Scientist: The target is a carrier domain-containing protein from a Gammaproteobacteria bacterium: MNSIDNIKSRLMALCEEYEVFGDASPSLYVSADLIEHGLIDSMTTVYIQEILHEHFSLDIPPELFVLELRTMDALAKYVHTAMPA

The starting design is a 64-residue minibinder: SNRRYILFIRFNDGGVALYILNSAEEVAAHLDGVTVAELEAIPIGETREFVKGDYTAFVKAEPR

Co-folded model of the target and the binder:
Amino acid sequence: MNSIDNIKSRLMALCEEYEVFGDASPSLYVSADLIEHGLIDSMTTVYIQEILHEHFSLDIPPELFVLELRTMDALAKYVHTAMPA
Amino acid sequence: SNRRYILFIRFNDGGVALYILNSAEEVAAHLDGVTVAELEAIPIGETREFVKGDYTAFVKAEPR
């Protein structure tokens, strides 16, 4: 079962494992607007793309993440909607 | 100004760049043949796509 909460937990675990946000605390990026807090750059965009491809079988345009899906909640919701049944 | 811009560049070779900029002049400085007037015409909340020879740029205007 791939609930939005389960997907968010998986994304959070993967971001921690791959150190997507470097030294930033998971307690910050779990709910923050990632652009506003300076957490997104060219490298984080690539890491997120790779995570979605490898672990969720999704290939999203990187511009979609950066421009529209700027919180972990928004990303998890998109993944939930976009995943095959 | 009450606008800022998110500039995301996707290079044809796979590279990317991301800039958060506070003026259309700064955005135009990164792009080939894109004018300040074109950038200031972007409605807040909207993204414009600029396809160039070696890259595609996405520019989103936002409230500052």

Where do they meet?

Colleague: The binder lays its strands across the target's helices and loops. The site has nonpolar residues, including Ile40, Pro62, Val66 and Leu67, alongside charged ones such as Glu36, Asp41, Glu63 and Arg70. All structures and binding outcomes here are predictions from a modeled interface, not measurements.

Scientist: What does Val16→Phe do on the binder's second strand?

Colleague: It is predicted to boost binding and is carried forward. Valine touches only the target's Ser42, while phenylalanine also reaches Thr45, Val46 and Pro62. The ring probably covers surface that the short side chain leaves exposed.

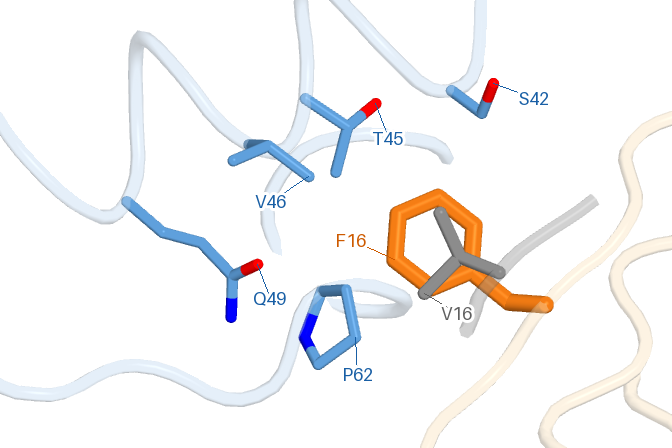
Val16→Phe beside target Ser42, Thr45, Val46, Gln49 and Pro62, with the old side chain gray, the new one orange and target residues blue. Only one of the repeated predictions is pictured each time, with dashes for its possible hydrogen bonds; some don't hold up in repeat predictions, and the text doesn't count them.

Scientist: And Phe8→Ile, on the first strand?

Colleague: Predicted binding gets a large boost, so the best design so far now has both swaps. Isoleucine keeps the ring's contacts with target Pro62, Glu63 and Val66 and adds Leu67. Elsewhere, some contacts form and others lapse. The compact, branched shape may let the strands settle more comfortably.

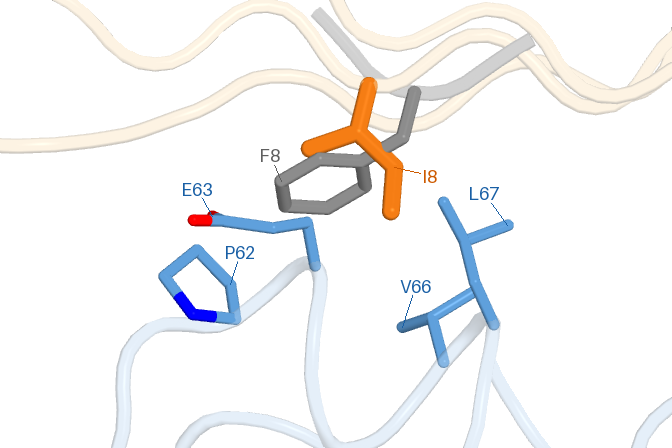
Phe8→Ile with target Pro62, Glu63, Val66 and Leu67.

Scientist: What about Phe16→Pro?

Colleague: That is predicted to diminish binding, and Phe16 stays. Proline still meets target Val46 and Pro62, and backbone hydrogen bonds to Ser42 appear, but the packing against Ser42 and Thr45 goes. The new bonds apparently cannot replace the broad ring, and proline generally sits poorly in strands.

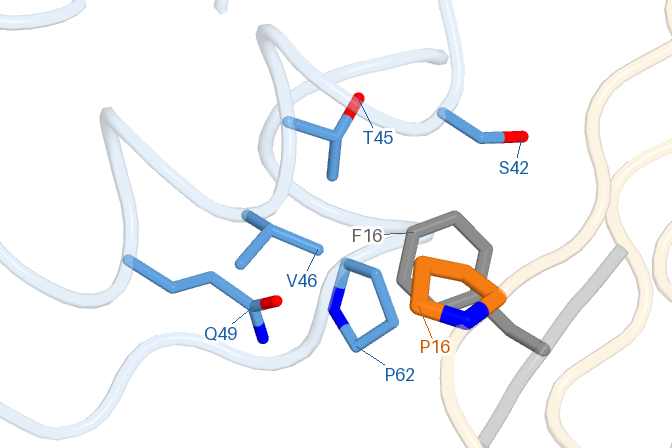
Phe16→Pro near target Ser42, Thr45, Val46, Gln49 and Pro62.

Scientist: How does Phe16→Tyr + Leu18→Gln fare, both on the second strand?

Colleague: The pair is predicted to diminish binding sharply and is dropped. Tyrosine loses target Val46. Glutamine trades leucine's packing against target Ile40 for a hydrogen bond to its backbone. Added polarity may suit this patch poorly, but the trial cannot divide the blame.

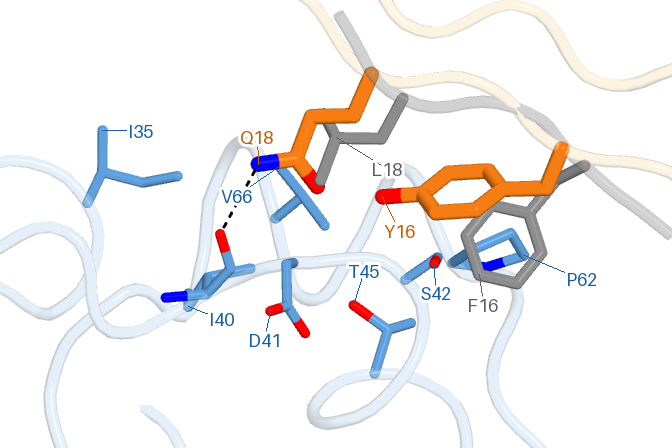
Phe16→Tyr + Leu18→Gln among target Ile35, Ile40, Asp41, Ser42, Thr45, Pro62 and Val66.

Scientist: What of Ile6→Phe + Glu62→Asp, on the first and fourth strands?

Colleague: Together they greatly diminish predicted binding, so neither is kept. Binder position 6 leaves target Leu67 for Ile35, while Asp62 preserves the salt bridge to target Arg70. Losing the nonpolar contact with Leu67 could matter, though this trial does not separate the swaps.

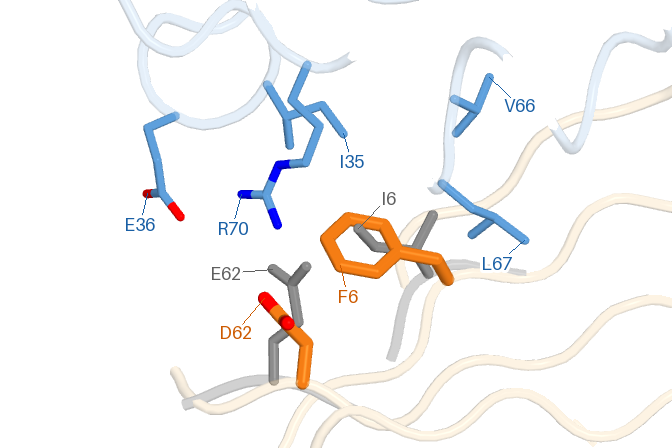
Ile6→Phe + Glu62→Asp with target Ile35, Glu36, Val66, Leu67 and Arg70.

Scientist: Suppose the swap is Leu18→Lys.

Colleague: It is predicted to diminish binding severely and is set aside. Leucine rests against target Ile40, Asp41 and Val66, whereas the lysine variant has no reliable placement from which to read contacts. Burying a charge against Ile40 and Val66 is plausibly costly, even with Asp41 nearby.

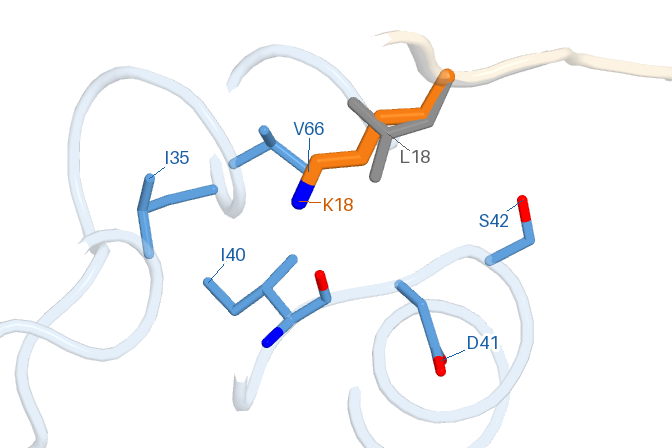
Leu18→Lys, laid onto the earlier design's pose, near target Ile35, Ile40, Asp41, Ser42 and Val66.

Scientist: And Glu62→Asp alone?

Colleague: It diminishes predicted binding, so glutamate remains. The shorter acid still pairs with target Arg70 and no longer sits near the like-charged Glu36, but binder Arg4 loses its salt bridge to Glu36. Side-chain length may matter to this whole charge network. The larger drop with Ile6→Phe included suggests that swap carries its own cost.

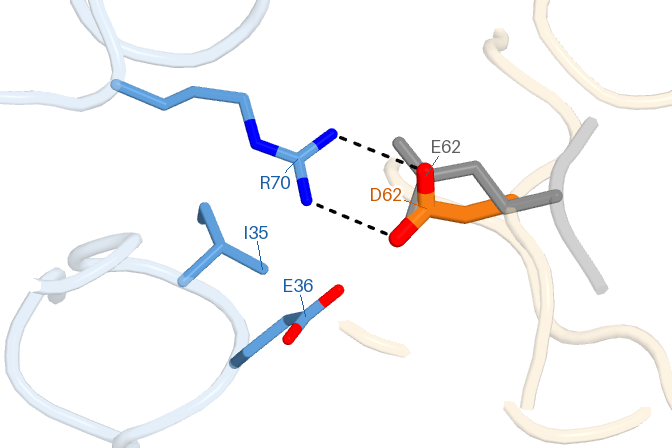
Glu62→Asp beside target Ile35, Glu36 and Arg70.

Scientist: What happens with Leu18→Tyr?

Colleague: It is predicted to diminish binding greatly, and leucine stays. Tyrosine gives up target Asp41, reaches Ile35 and hydrogen-bonds to the Ile40 backbone. Meanwhile, binder Ile6, Ile8 and Phe16 lose target Leu67, Pro62 and Val46, respectively. The bulky ring seems to gain its contacts at its neighbors' expense.

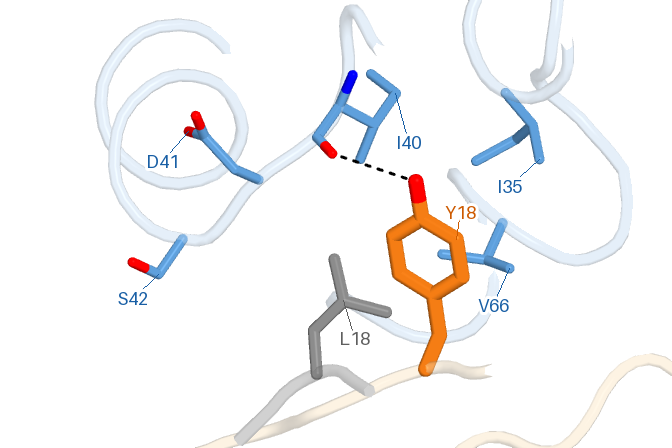
Leu18→Tyr among target Ile35, Ile40, Asp41, Ser42 and Val66.

Scientist: How about Leu18→Ile + Val51→Asp, the latter on the third strand?

Colleague: This pair is predicted to boost binding, and both join the best design so far. Isoleucine keeps target Asp41 and Val66 but loses Ile40, and binder Ile8 loses target Pro62. Position 51 has no lasting contact with the target before or after. The contacts do not explain the gain, and this trial alone credits neither swap.

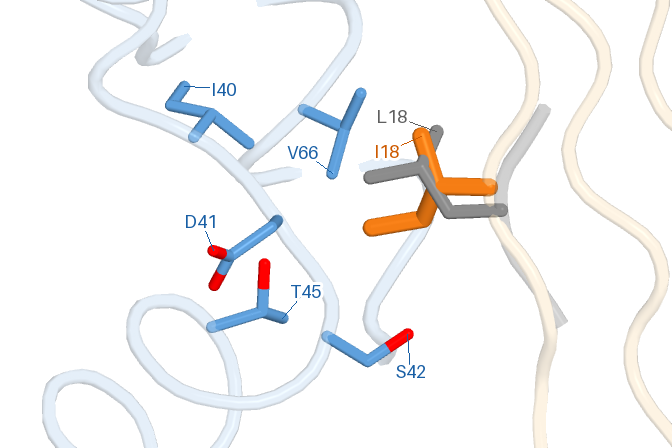
Leu18→Ile with target Ile40, Asp41, Ser42, Thr45 and Val66.

Scientist: On the fourth strand, what does Lys60→Val do?

Colleague: It strongly diminishes predicted binding and is not kept. Lysine lies against target Leu67 and hydrogen-bonds to its backbone, despite the like charge of nearby Arg70. Valine only grazes Val66 and Leu67, and binder Ile6 and Ile8 lose Leu67 too. Lysine's long chain and amine likely help seat this edge.

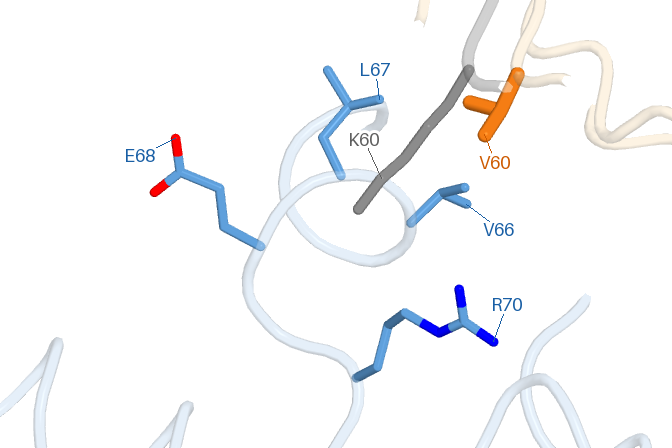
Lys60→Val near target Val66, Leu67, Glu68 and Arg70.

Scientist: And Lys60→Gly?

Colleague: Glycine is also predicted to diminish binding, though less than valine, so lysine stays. The hydrogen bond goes, and only a faint contact with target Leu67 remains. Binder Ile6 and Ile8 keep Leu67 this time, which may explain the milder loss.

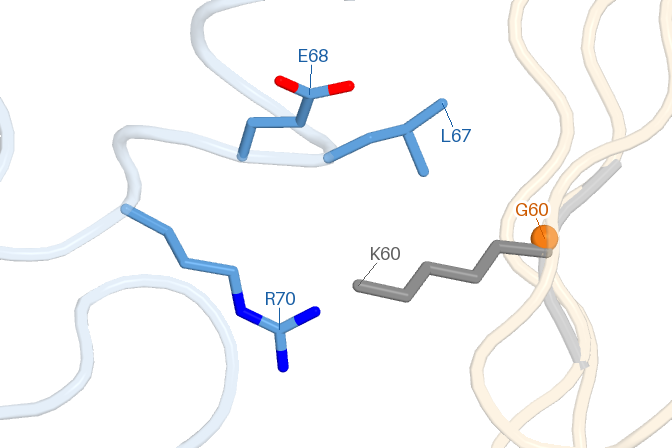
Lys60→Gly beside target Leu67, Glu68 and Arg70.

Scientist: What about Ile18→Leu, with the binder's Asp51 still in place?

Colleague: The reversal diminishes predicted binding, so Ile18 is retained. Leucine regains target Ile40, while binder Arg10 loses its contact with target Pro62. This isolates a preference for isoleucine, perhaps because branching near the backbone suits a strand. It leaves the value of Asp51 unresolved.

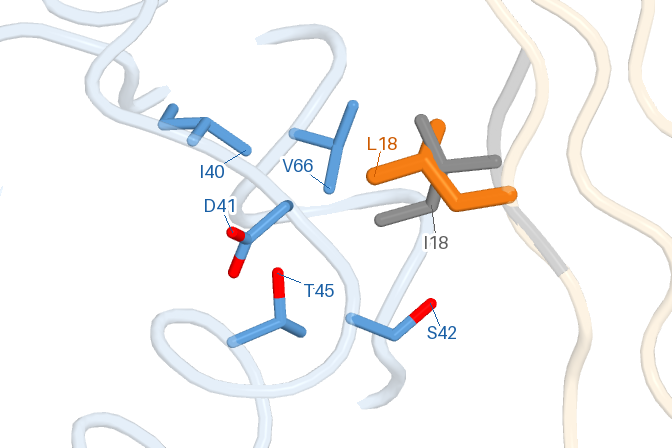
Ile18→Leu with target Ile40, Asp41, Ser42, Thr45 and Val66.

Scientist: How does Arg10→Tyr do on the first strand?

Colleague: It is predicted to diminish binding by a wide margin, and arginine stays. Both residues lie against target Pro62 and Glu63, but tyrosine replaces the salt bridge to Glu63 with hydrogen bonds to its side chain and backbone. That glutamate appears to prefer a positive partner.

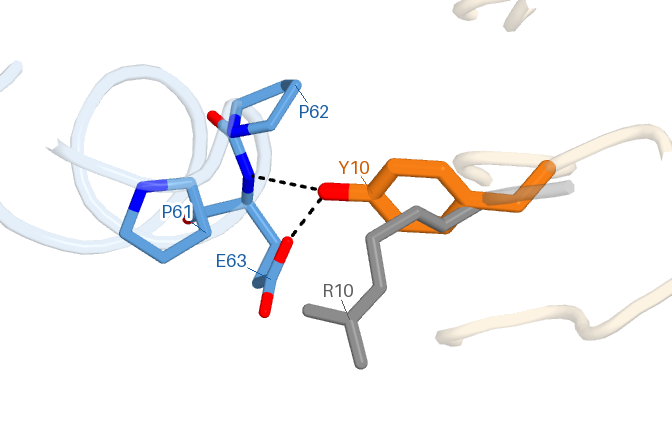
Arg10→Tyr near target Pro61, Pro62 and Glu63.

Scientist: What comes of Arg4→His + Ile18→Thr?

Colleague: They greatly diminish predicted binding and are discarded. The model cannot place this variant with confidence. Histidine is shorter and usually neutral, a doubtful substitute in Arg4's salt bridge to target Glu36, and threonine brings a hydroxyl where Ile18 meets target Val66. Either could be responsible.

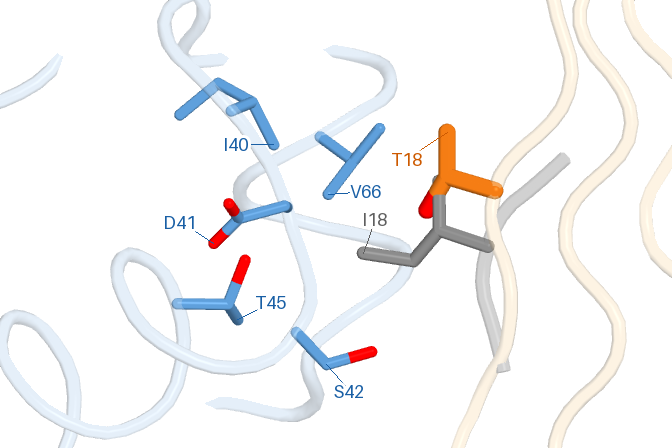
Ile18→Thr with target Ile40, Asp41, Ser42, Thr45 and Val66.

Scientist: And Phe58→Gln + Glu62→His, both on the fourth strand?

Colleague: This pair is predicted to diminish binding steeply, leaving the best design so far unchanged. Again, no trustworthy pose emerges. The swaps remove the ring resting on target Glu63 and the acid paired with target Arg70, and their effects cannot be told apart.

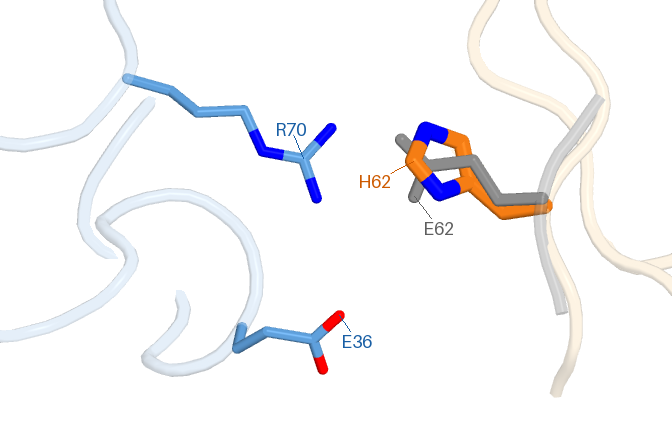
Glu62→His, laid onto the earlier design's pose, beside target Glu36 and Arg70.

Scientist: What does Lys60→Asp give?

Colleague: It diminishes predicted binding and is passed over. Aspartate still touches target Leu67 and removes the like-charge pairing with Arg70, but it forms no salt bridge there and loses the backbone hydrogen bond. Valine and glycine lack that bond too, which suggests it is worth keeping.

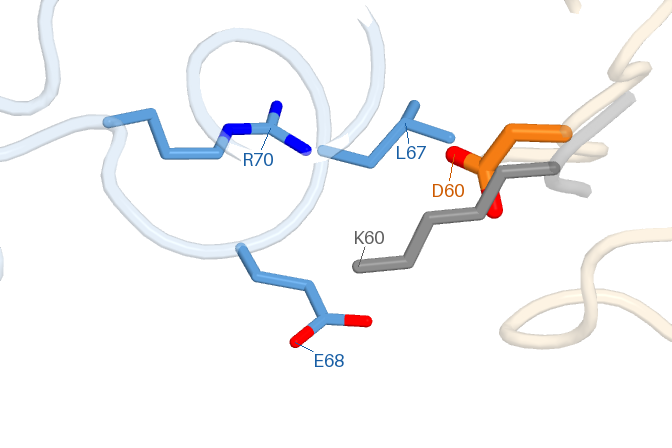
Lys60→Asp near target Leu67, Glu68 and Arg70.

Scientist: What about Phe16→Met?

Colleague: Methionine is predicted to diminish binding substantially, so the ring remains. It holds target Thr45 and Pro62 but loses Ser42 and Val46, and binder Arg10 no longer rests against target Pro62 or Glu63. Like valine and proline, it covers only part of the patch, so being nonpolar seems insufficient.

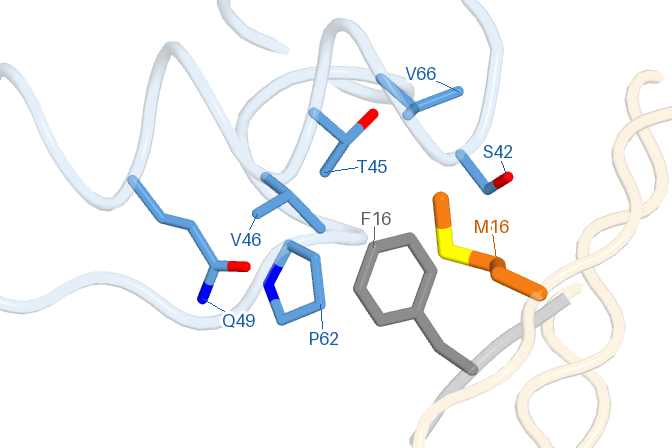
Phe16→Met among target Ser42, Thr45, Val46, Gln49, Pro62 and Val66.

Scientist: And Phe58→Leu?

Colleague: It is predicted to diminish binding heavily and is not adopted. Leucine still touches target Glu63, and binder Ile18 gains contacts, but binder Lys60 loses its hydrogen bond to target Leu67 and Arg10 loses target Pro62. The ring may help position its neighbors.

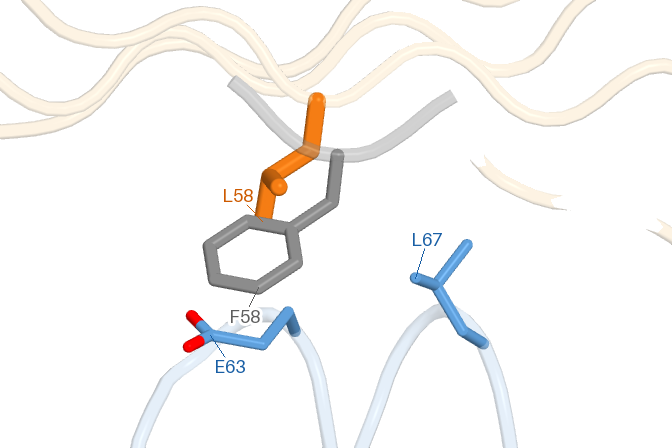
Phe58→Leu beside target Glu63 and Leu67.

Scientist: Which design comes out best overall?

Colleague: The one carrying Phe8→Ile + Val16→Phe + Leu18→Ile + Val51→Asp. Its modeled interface is confident, and its predicted binding is far stronger than the starting design's. Its sequence is: SNRRYILIIRFNDGGFAIYILNSAEEVAAHLDGVTVAELEAIPIGETREFDKGDYTAFVKAEPR

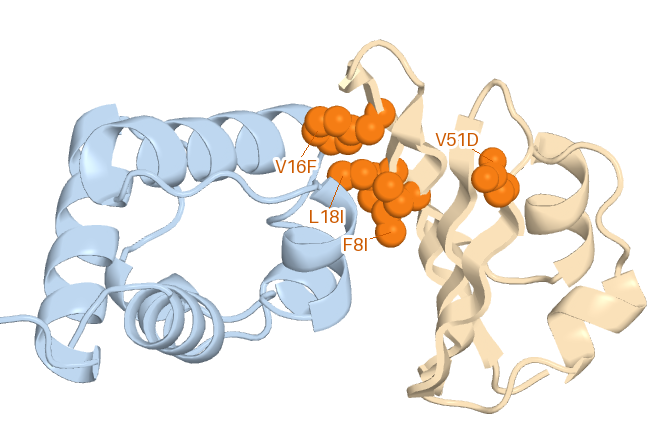
The whole final complex, with the target pale blue, the binder pale orange and side chains that differ from the start as orange spheres.

Scientist: So what does this target want from a binder?

Colleague: The predictions favor a nonpolar core matched in shape. Binder position 16 wants phenylalanine spanning target Ser42, Thr45, Val46 and Pro62. Positions 8 and 18 favor compact isoleucines against target Val66, with binder Ile6 and Ile8 covering target Leu67. Position 58 favors its ring against target Glu63.

Around that core, they favor long, charged side chains: binder Arg10 pairing with target Glu63, Lys60 reaching the backbone of target Leu67, and Glu62 pairing with target Arg70. Binder Arg4's bridge to target Glu36 also looks useful, though it is never swapped alone.

They disfavor charge or a bulky ring at binder position 18, less coverage at 16, a neutral ring at 10, and shorter side chains at 58, 60 and 62. A new hydrogen bond does not appear to repay lost packing or a lost salt bridge.